Antibody Fv design against an Ellagibacter adenosyltransferase

The surface that the starting Fv covers on cob(I)yrinic acid a,c-diamide adenosyltransferase from Ellagibacter includes a helical stretch bearing a tryptophan, a hydrophobic patch of leucine, alanine and methionine, and charged residues in nearby loops. All structures and binding outcomes here are predictions, with no experimental measurements behind them.

Target sequence: MIHVYYGDGKGKTTAAMGFALRMLAAGGRVVIVQYLKDGESGEVRMLSDRLGVPVFAGVPTGKFTWEMTNEELAAVRKAHDKNLAAALDEVEASGARLLVLDEVLDALAMGLVDAAAVTRVLKRGTSELEVVLTGRNPSEDIASHADYLTEMVCKKHPFEQGVSSREGVEY

Starting design: VH: EVQLVESGGGLVQPGGSLRLSCAASGYTFSSYPMHWVRQAPGKGLEWIGGIEPSEGKIIFSPKFKGRFTISADTSKNTAYLQMNSLRAEDTAVYYCARLYNLNDLDYWGQGTLVTVSS VL: DIQMTQSPSSLSASVGDRVTITCRASSSIEFNFLHWYQQKPGKAPKLLIYSATNRESGVPSRFSGSRSGTDFTLTISSLQPEDFATYYCQQQNGKATFGQGTKVEIK

The predicted pose of the binder on its target:
Amino acid sequence: MIHVYYGDGKGKTTAAMGFALRMLAAGGRVVIVQYLKDGESGEVRMLSDRLGVPVFAGVPTGKFTWEMTNEELAAVRKAHDKNLAAALDEVEASGARLLVLDEVLDALAMGLVDAAAVTRVLKRGTSELEVVLTGRNPSEDIASHADYLTEMVCKKHPFEQGVSSREGVEY
Amino acid sequence: EVQLVESGGGLVQPGGSLRLSCAASGYTFSSYPMHWVRQAPGKGLEWIGGIEPSEGKIIFSPKFKGRFTISADTSKNTAYLQMNSLRAEDTAVYYCARLYNLNDLDYWGQGTLVTVSS
Amino acid sequence: DIQMTQSPSSLSASVGDRVTITCRASSSIEFNFLHWYQQKPGKAPKLLIYSATNRESGVPSRFSGSRSGTDFTLTISSLQPEDFATYYCQQQNGKATFGQGTKVEIK
């Protein structure tokens, strides 16, 4: 089934990684693709290093997309598409029951991933593979494929009360 | 909720200087670039430049190179636009706007008016 | 640098009309960093559409964005009295570039 976690609220990636932990606890295998990220977050390192989950990430660090040239953006797209292809090979080889496409909705919106390749993943429709997509907003096409469509809405944020970013909580 | 509040506008003579401030609240200031955009009376929007606050990386429109500088103070959640050698054509409303995760300017301040006249 | 040319510069329409505003890029844009803003008189601009086609939260469904090559379109399917404003496209590719604006007047 297809799961879409979207919105401007906190918790989209955390929910996807929580699903990954639940799948592992049930004896299922998990594959993760991260878009627009270097794979260095604490939860991703834990899943990869301690729990053996294959994680496909590795876009250039130290630049935001607004700082990138067209050549750098094209390299990011190529890396994203290569990572998805490698992740799908891993799903087939391992018999994974969960594929997480973290931040894929944002990469789609920017044109930094092959949209047809993502849609083909959603249309493969095996009853044995759960697919999770995260990001700010799904296109109408992506939303139409969702069996679960969950919006994370920010209702209150402590930043107005002087709370700064904290390791393990905000990043 | 995200709020941006500009201040520091006013009347200044040609050749003068002015520093504008943009106070941010409701989000993690250091995580998103802050951009400056101006609008002359009756005219369209004109981008000035932006800053990434955590590392201090700056990009400018070539038009403003040498006269304007952009800075940020992450301890005060505030971005600054320093304007020097002001000219009559710099008369405008000056906005700050947050650059969000898809390179969209999703929140804007109310603007502050700068008038340059002799 | 990429320039954005908006058309028309102004228009008048009646409540209920379908309104279309076009923004053309001066050269091919491979990546989807084009956004639409609404500005009412005396107010700051407000984001309507991001990444060419995505409505910002709270924006009515009568607003939509589309793209064909270097042509980007904002459509208001059924114009309302509160929609009179100036609309700007903006491209973000390293540097930001705004279109000249389109003033929409309600008859």

HC and LC mark the binder's heavy and light chains, and residues with neither prefix belong to the target. Numbering is sequential along each chain rather than following an antibody scheme. Each variant is made from the current lead, the best design so far, and compared with it.

The first variant has tryptophan in place of HC Tyr27 and tyrosine in place of HC Asn103, and the predicted call is sharply reduced binding. In the starting design, HC Tyr27 in CDR-H1 only grazes Phe159, while HC Asn103 in CDR-H3 hydrogen-bonds to Thr65 and lies against Trp66. The variant yields no reliable complex. Crowding near Trp66 is plausible, but neither substitution is tested alone.

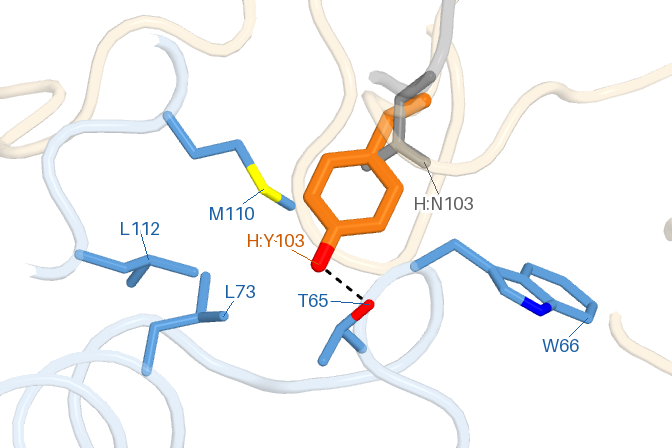
Tyrosine in place of HC Asn103 near Thr65, Trp66 and Met110, with the old side chain gray, the new one orange and target residues blue. Each close-up shows one of several predicted models, with close polar atoms joined by dashes; the text follows the consensus of the predictions, so the two can differ.

With tyrosine in place of HC Asp104, the design is computed to underperform the current lead by a wide margin. This CDR-H3 aspartate forms a salt bridge with Arg136, which a neutral ring cannot reproduce. Losing that pairing is the likely cause, although the variant's own contacts are too uncertain to read.

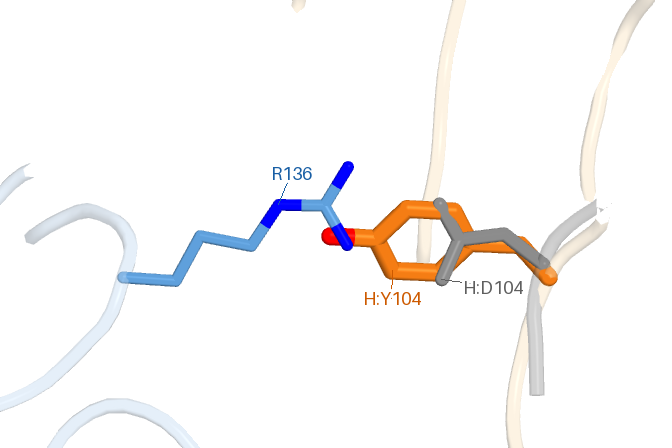
Tyrosine in place of HC Asp104, laid onto the earlier design's pose beside Arg136.

With aspartate in place of LC Gly94, binding is predicted to be enhanced. The glycine, in CDR-L3, makes a backbone-to-backbone hydrogen bond with Trp66, whereas the aspartate only brushes Thr65, Trp66, Glu67 and Met68. These contacts do not explain the gain. The variant becomes the current lead.

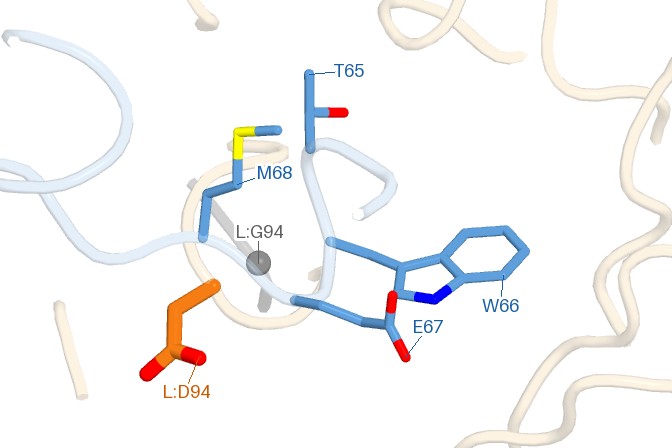
Aspartate in place of LC Gly94, with Thr65, Trp66, Glu67 and Met68.

For tyrosine in place of HC Asn101 and phenylalanine in place of LC Ser51, the modelled consequence for complex formation is a large loss. HC Asn101 in CDR-H3 hydrogen-bonds to Asp106, and LC Ser51 in CDR-L2 rests on Ala109. The variant cannot be placed with confidence. Both substitutions bring large rings toward the same short stretch of the target, which may lack room for one or both.

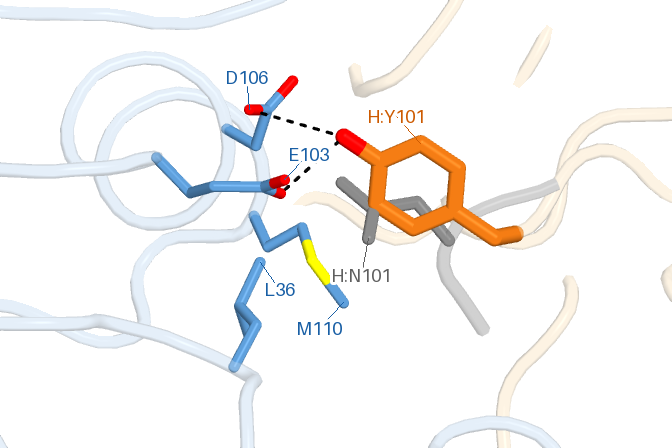
Tyrosine in place of HC Asn101, with Leu36, Glu103, Asp106 and Met110.

After isoleucine goes in place of LC Phe31, predicted affinity is much lower. This CDR-L1 phenylalanine spreads across Asn70, Leu73, Ala74, Gly111 and Leu112. No dependable pose emerges with isoleucine, which suggests that hydrophobicity alone is insufficient and that the patch suits a broad, flat ring.

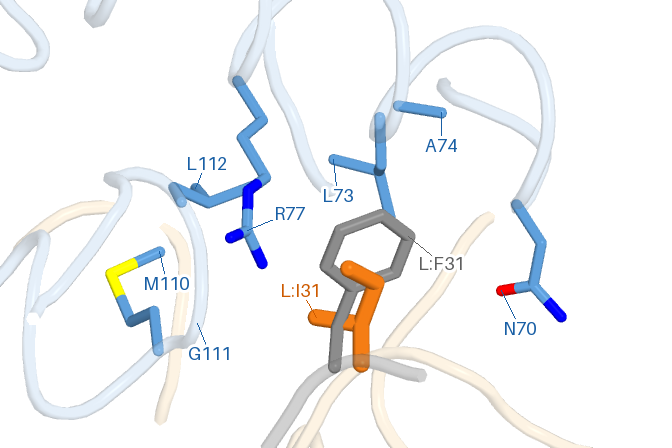
Isoleucine in place of LC Phe31, with Asn70, Leu73, Ala74 and Leu112.

Should the binder carry tyrosine in place of HC Asn101 and alanine in place of LC Phe33, its affinity is expected to fall. The tyrosine trades the hydrogen bond to Asp106 for packing against Leu36. In CDR-L1, the alanine keeps none of the phenylalanine's hold on Thr65, Leu73, Met110 and Leu112, and neighbouring LC Asn32 loses its backbone hydrogen bond and packing with Met110. New contacts of HC Glu52 with Lys63 and LC Glu30 with Asn70 apparently do not compensate.

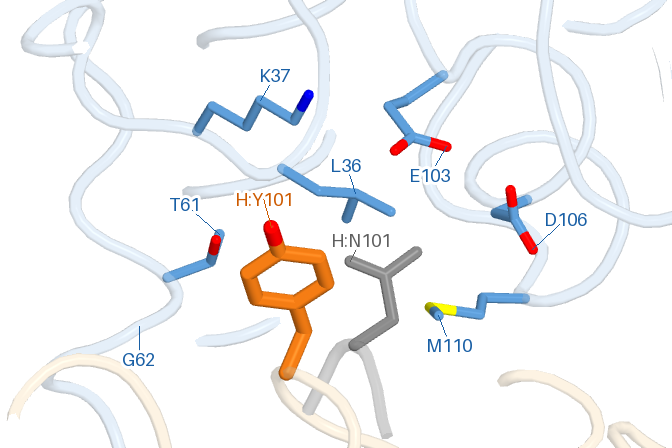
Tyrosine in place of HC Asn101, with Leu36, Lys37, Asp106 and Met110.

The next variant has isoleucine in place of HC Asn103, and the prediction is greatly reduced binding. In the current lead the asparagine sits against Met110. Isoleucine keeps that contact and reaches Asp106, while LC Asn32 loses its hydrogen bond to the Ala109 backbone. A nonpolar group against a carboxylate may be costly, and both replacements tried here hint that a small polar residue fits better.

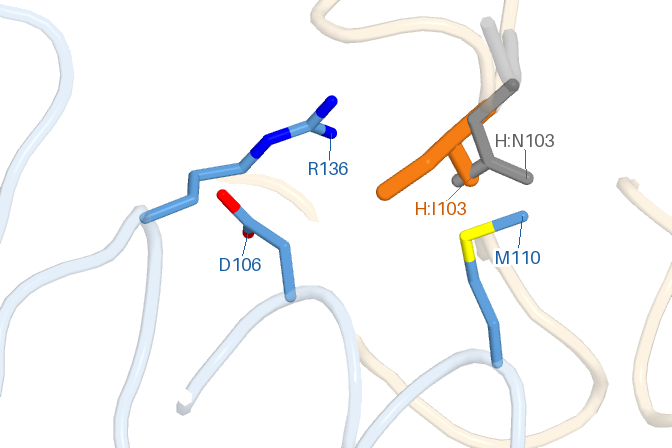
Isoleucine in place of HC Asn103, with Asp106, Met110 and Arg136.

Tyrosine in place of HC Asp104, now on the design carrying LC Asp94, is computed to stand far below the current lead. Once more the salt bridge to Arg136 is removed and no trustworthy complex results, strengthening the inference that this charge pair matters.

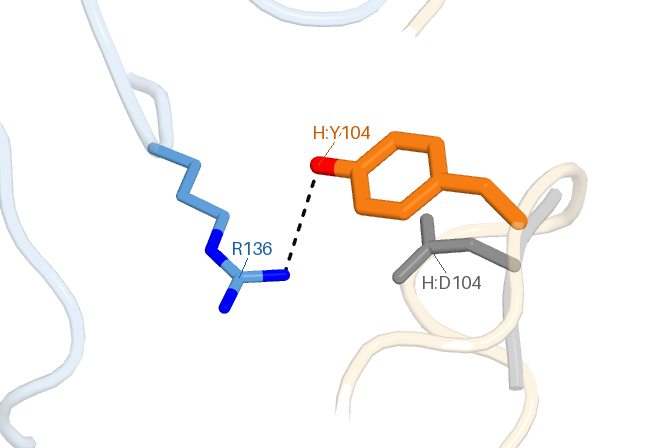
Tyrosine in place of HC Asp104, with Arg136.

With glutamate in place of HC Pro33 and arginine in place of HC Tyr100, predicted binding is strongly reduced. The CDR-H1 proline skims Phe64 in the current lead, and the glutamate lies against Trp66. In CDR-H3, the arginine retains the tyrosine's packing on Arg136 and adds a salt bridge to Asp8, but it also brings positive charges together. That repulsion, or an acid against the Trp66 ring, could outweigh the new bridge.

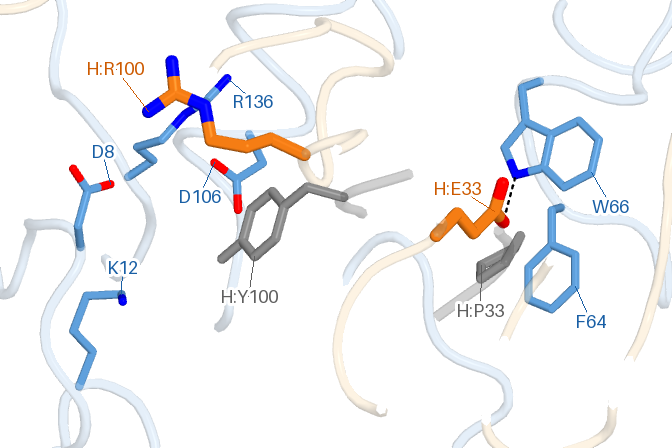
Arginine in place of HC Tyr100 and glutamate in place of HC Pro33, with Asp8, Phe64, Trp66 and Arg136.

Phenylalanine in place of HC Glu52 with tyrosine in place of LC Gln92 brings a large modelled loss in complex formation. The CDR-H2 phenylalanine keeps the glutamate's contact with Phe64 and adds Trp66. The CDR-L3 tyrosine also presses on Trp66, which the glutamine only grazed. The binder shifts, gaining CDR-H3 contacts with Asp106, Met110 and Arg136 but parting HC His35 from Trp66, HC Asn103 from Met110 and LC Phe33 from Leu112. The added bulk seems to disturb the existing fit.

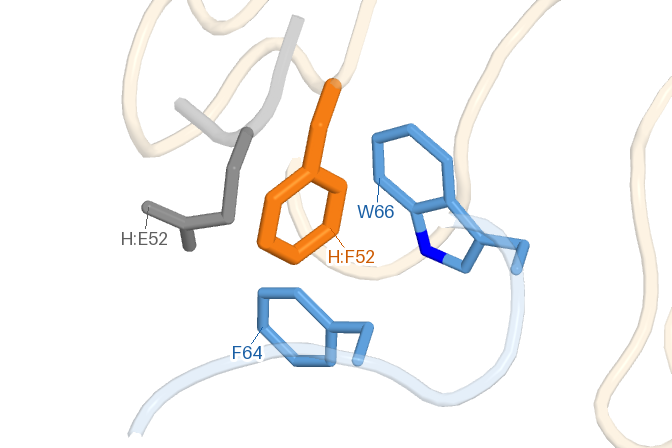
Phenylalanine in place of HC Glu52, with Phe64 and Trp66.

After lysine goes in place of HC Leu99, computed affinity is far lower. This CDR-H3 leucine offers Trp66 a nonpolar surface. Lysine would probably bury an unpaired charge there, though no reliable pose is available to confirm it.

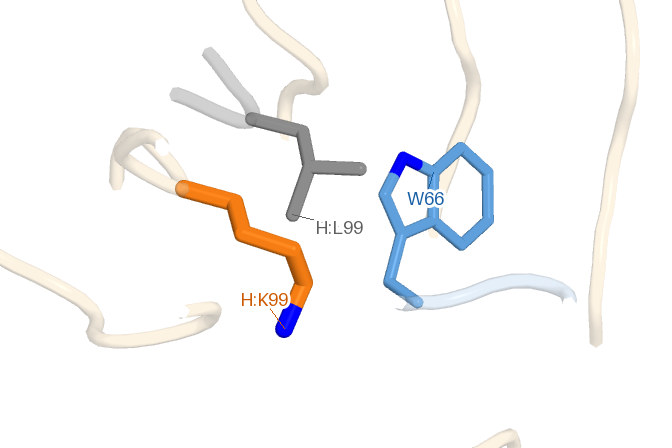
Lysine in place of HC Leu99, with Trp66.

Should the binder carry lysine in place of HC Gly50, its affinity is predicted to fall steeply. The CDR-H2 glycine has no lasting target contact, whereas lysine lies along Trp66 and hydrogen-bonds to its backbone. The binder moves, gaining contacts with Trp66, Asp106 and Arg136, but HC His35, HC Asn103 and LC Phe33 again let go of Trp66, Met110 and Leu112, respectively. The glycine may serve by leaving room for the tryptophan.

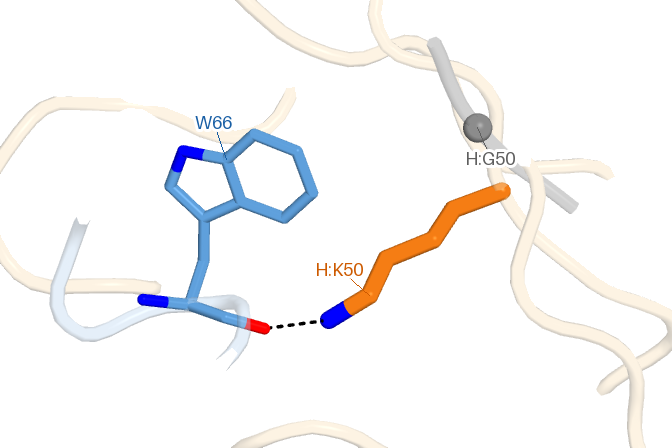
Lysine in place of HC Gly50, with Trp66.

For valine in place of LC Ala52 and isoleucine in place of LC Asn54, both in CDR-L2, the predicted call is enhanced binding. Neither alanine nor valine steadily touches the target. The asparagine brushes Ala109 and Asn137, while isoleucine settles against Ala109 and Ser139. Nearby, LC Tyr50 gains hydrogen bonds to Arg136 and Asn137, and LC Arg55 forms a salt bridge with Glu140, although LC Phe33 leaves Leu112. The loop appears better seated, but the credit cannot be divided. Both substitutions pass into the current lead.

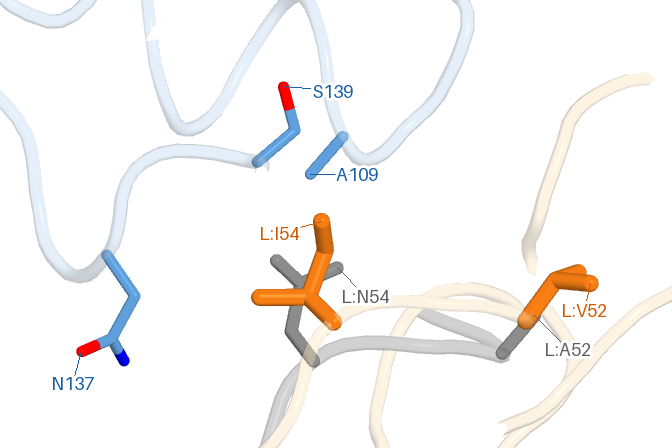
Isoleucine in place of LC Asn54 and valine in place of LC Ala52, with Ala109, Asn137 and Ser139.

The variant with arginine in place of HC Asp104 and aspartate in place of LC Ser57 is computed to trail the current lead badly. The first substitution turns the salt-bridge partner of Arg136 into a like charge. The second puts an acid where the CDR-L2 serine lightly touches Asn137 and Glu151. Either could repel the target, but the pose is too uncertain to tell.

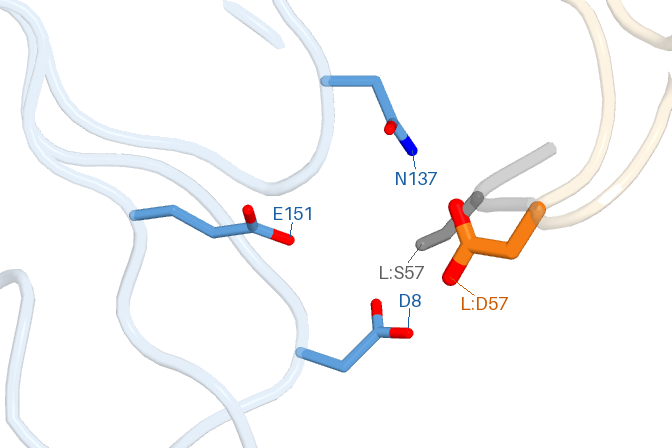
Aspartate in place of LC Ser57, with Asp8, Asn137 and Glu151.

With threonine in place of HC Leu102 and arginine in place of LC Asp94, binding is expected to improve. The CDR-H3 leucine lies on Phe64 and Thr65, whereas threonine meets Met110 and hydrogen-bonds to Arg136. The aspartate has no stable contact by this stage. Arginine restores backbone hydrogen bonding with Trp66, lies across Glu67 and Met68, and bonds to the Met68 backbone. HC Asn101 and HC Asn103 leave Asp106 and Met110 for Thr65. Together these changes seem to outweigh a lost bond from LC Tyr50 to Arg136 and the approach of HC Glu52 to like-charged Glu67. The variant becomes the current lead.

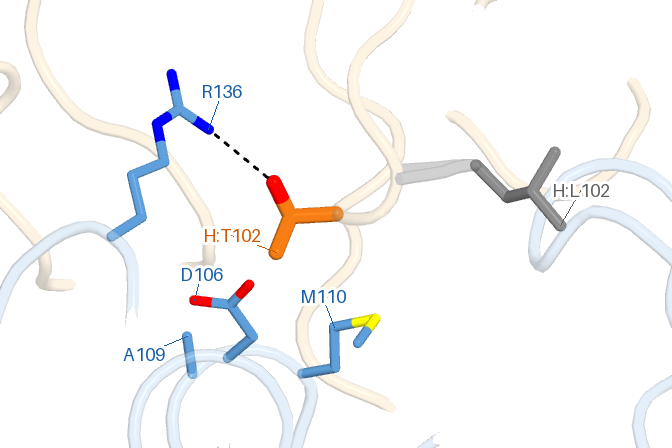
Threonine in place of HC Leu102, with the old binder laid onto the new pose beside Asp106, Ala109, Met110 and Arg136.

Alanine in place of HC Pro33 with threonine in place of LC Asn93 makes essentially no difference to modelled complex formation. The proline now touches Phe64 and Trp66, and alanine keeps only Trp66. In CDR-L3, threonine gives up the asparagine's hydrogen bond to Asn70 and merely skims Trp66, while LC Arg94 loses its bond to Met68. These contacts may be dispensable. The current lead is retained.

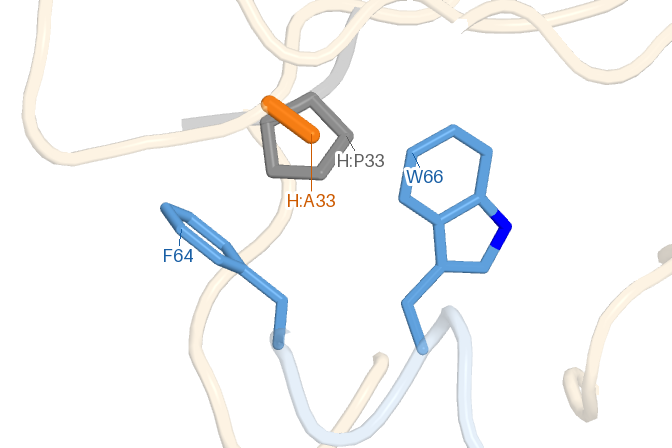
Alanine in place of HC Pro33, with Phe64 and Trp66.

The best design overall has threonine in place of HC Leu102, valine in place of LC Ala52, isoleucine in place of LC Asn54 and arginine in place of LC Gly94. It is predicted to bind far better than the start, with a confidently modelled interface.

Final design: VH: EVQLVESGGGLVQPGGSLRLSCAASGYTFSSYPMHWVRQAPGKGLEWIGGIEPSEGKIIFSPKFKGRFTISADTSKNTAYLQMNSLRAEDTAVYYCARLYNTNDLDYWGQGTLVTVSS VL: DIQMTQSPSSLSASVGDRVTITCRASSSIEFNFLHWYQQKPGKAPKLLIYSVTIRESGVPSRFSGSRSGTDFTLTISSLQPEDFATYYCQQQNRKATFGQGTKVEIK

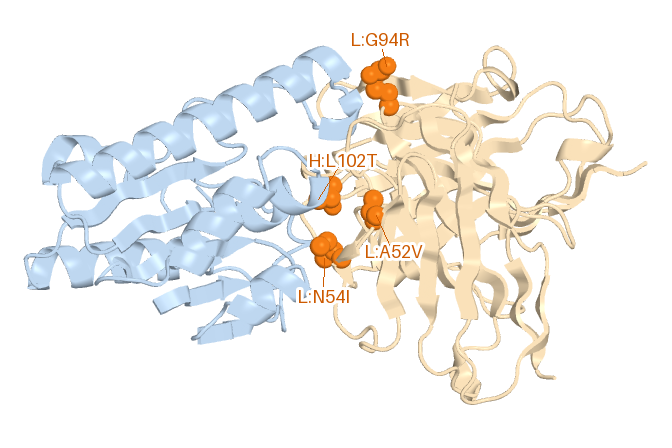
The whole final complex, with the target pale blue, the binder pale orange and side chains that differ from the start as orange spheres.

The predictions favor a binder that cradles Trp66 with HC His35, HC Ile59 and HC Leu99, leaves space at HC Gly50, and keeps a small polar side chain at HC Asn103. They favor aromatic rings at LC Phe31 and probably LC Phe33 over the patch around Leu73 and Met110, and an acid at HC Asp104 facing Arg136, with neutral HC Tyr100 alongside. Further predicted gains come in pairs: branched hydrophobic residues at LC positions 52 and 54, and threonine at HC position 102 with arginine at LC position 94, where aspartate also helps and so charge alone is unlikely to be the reason. They argue against extra bulk or charge in the pocket around Trp66, positive charge beside Arg136, and trimming the CDR-L1 rings.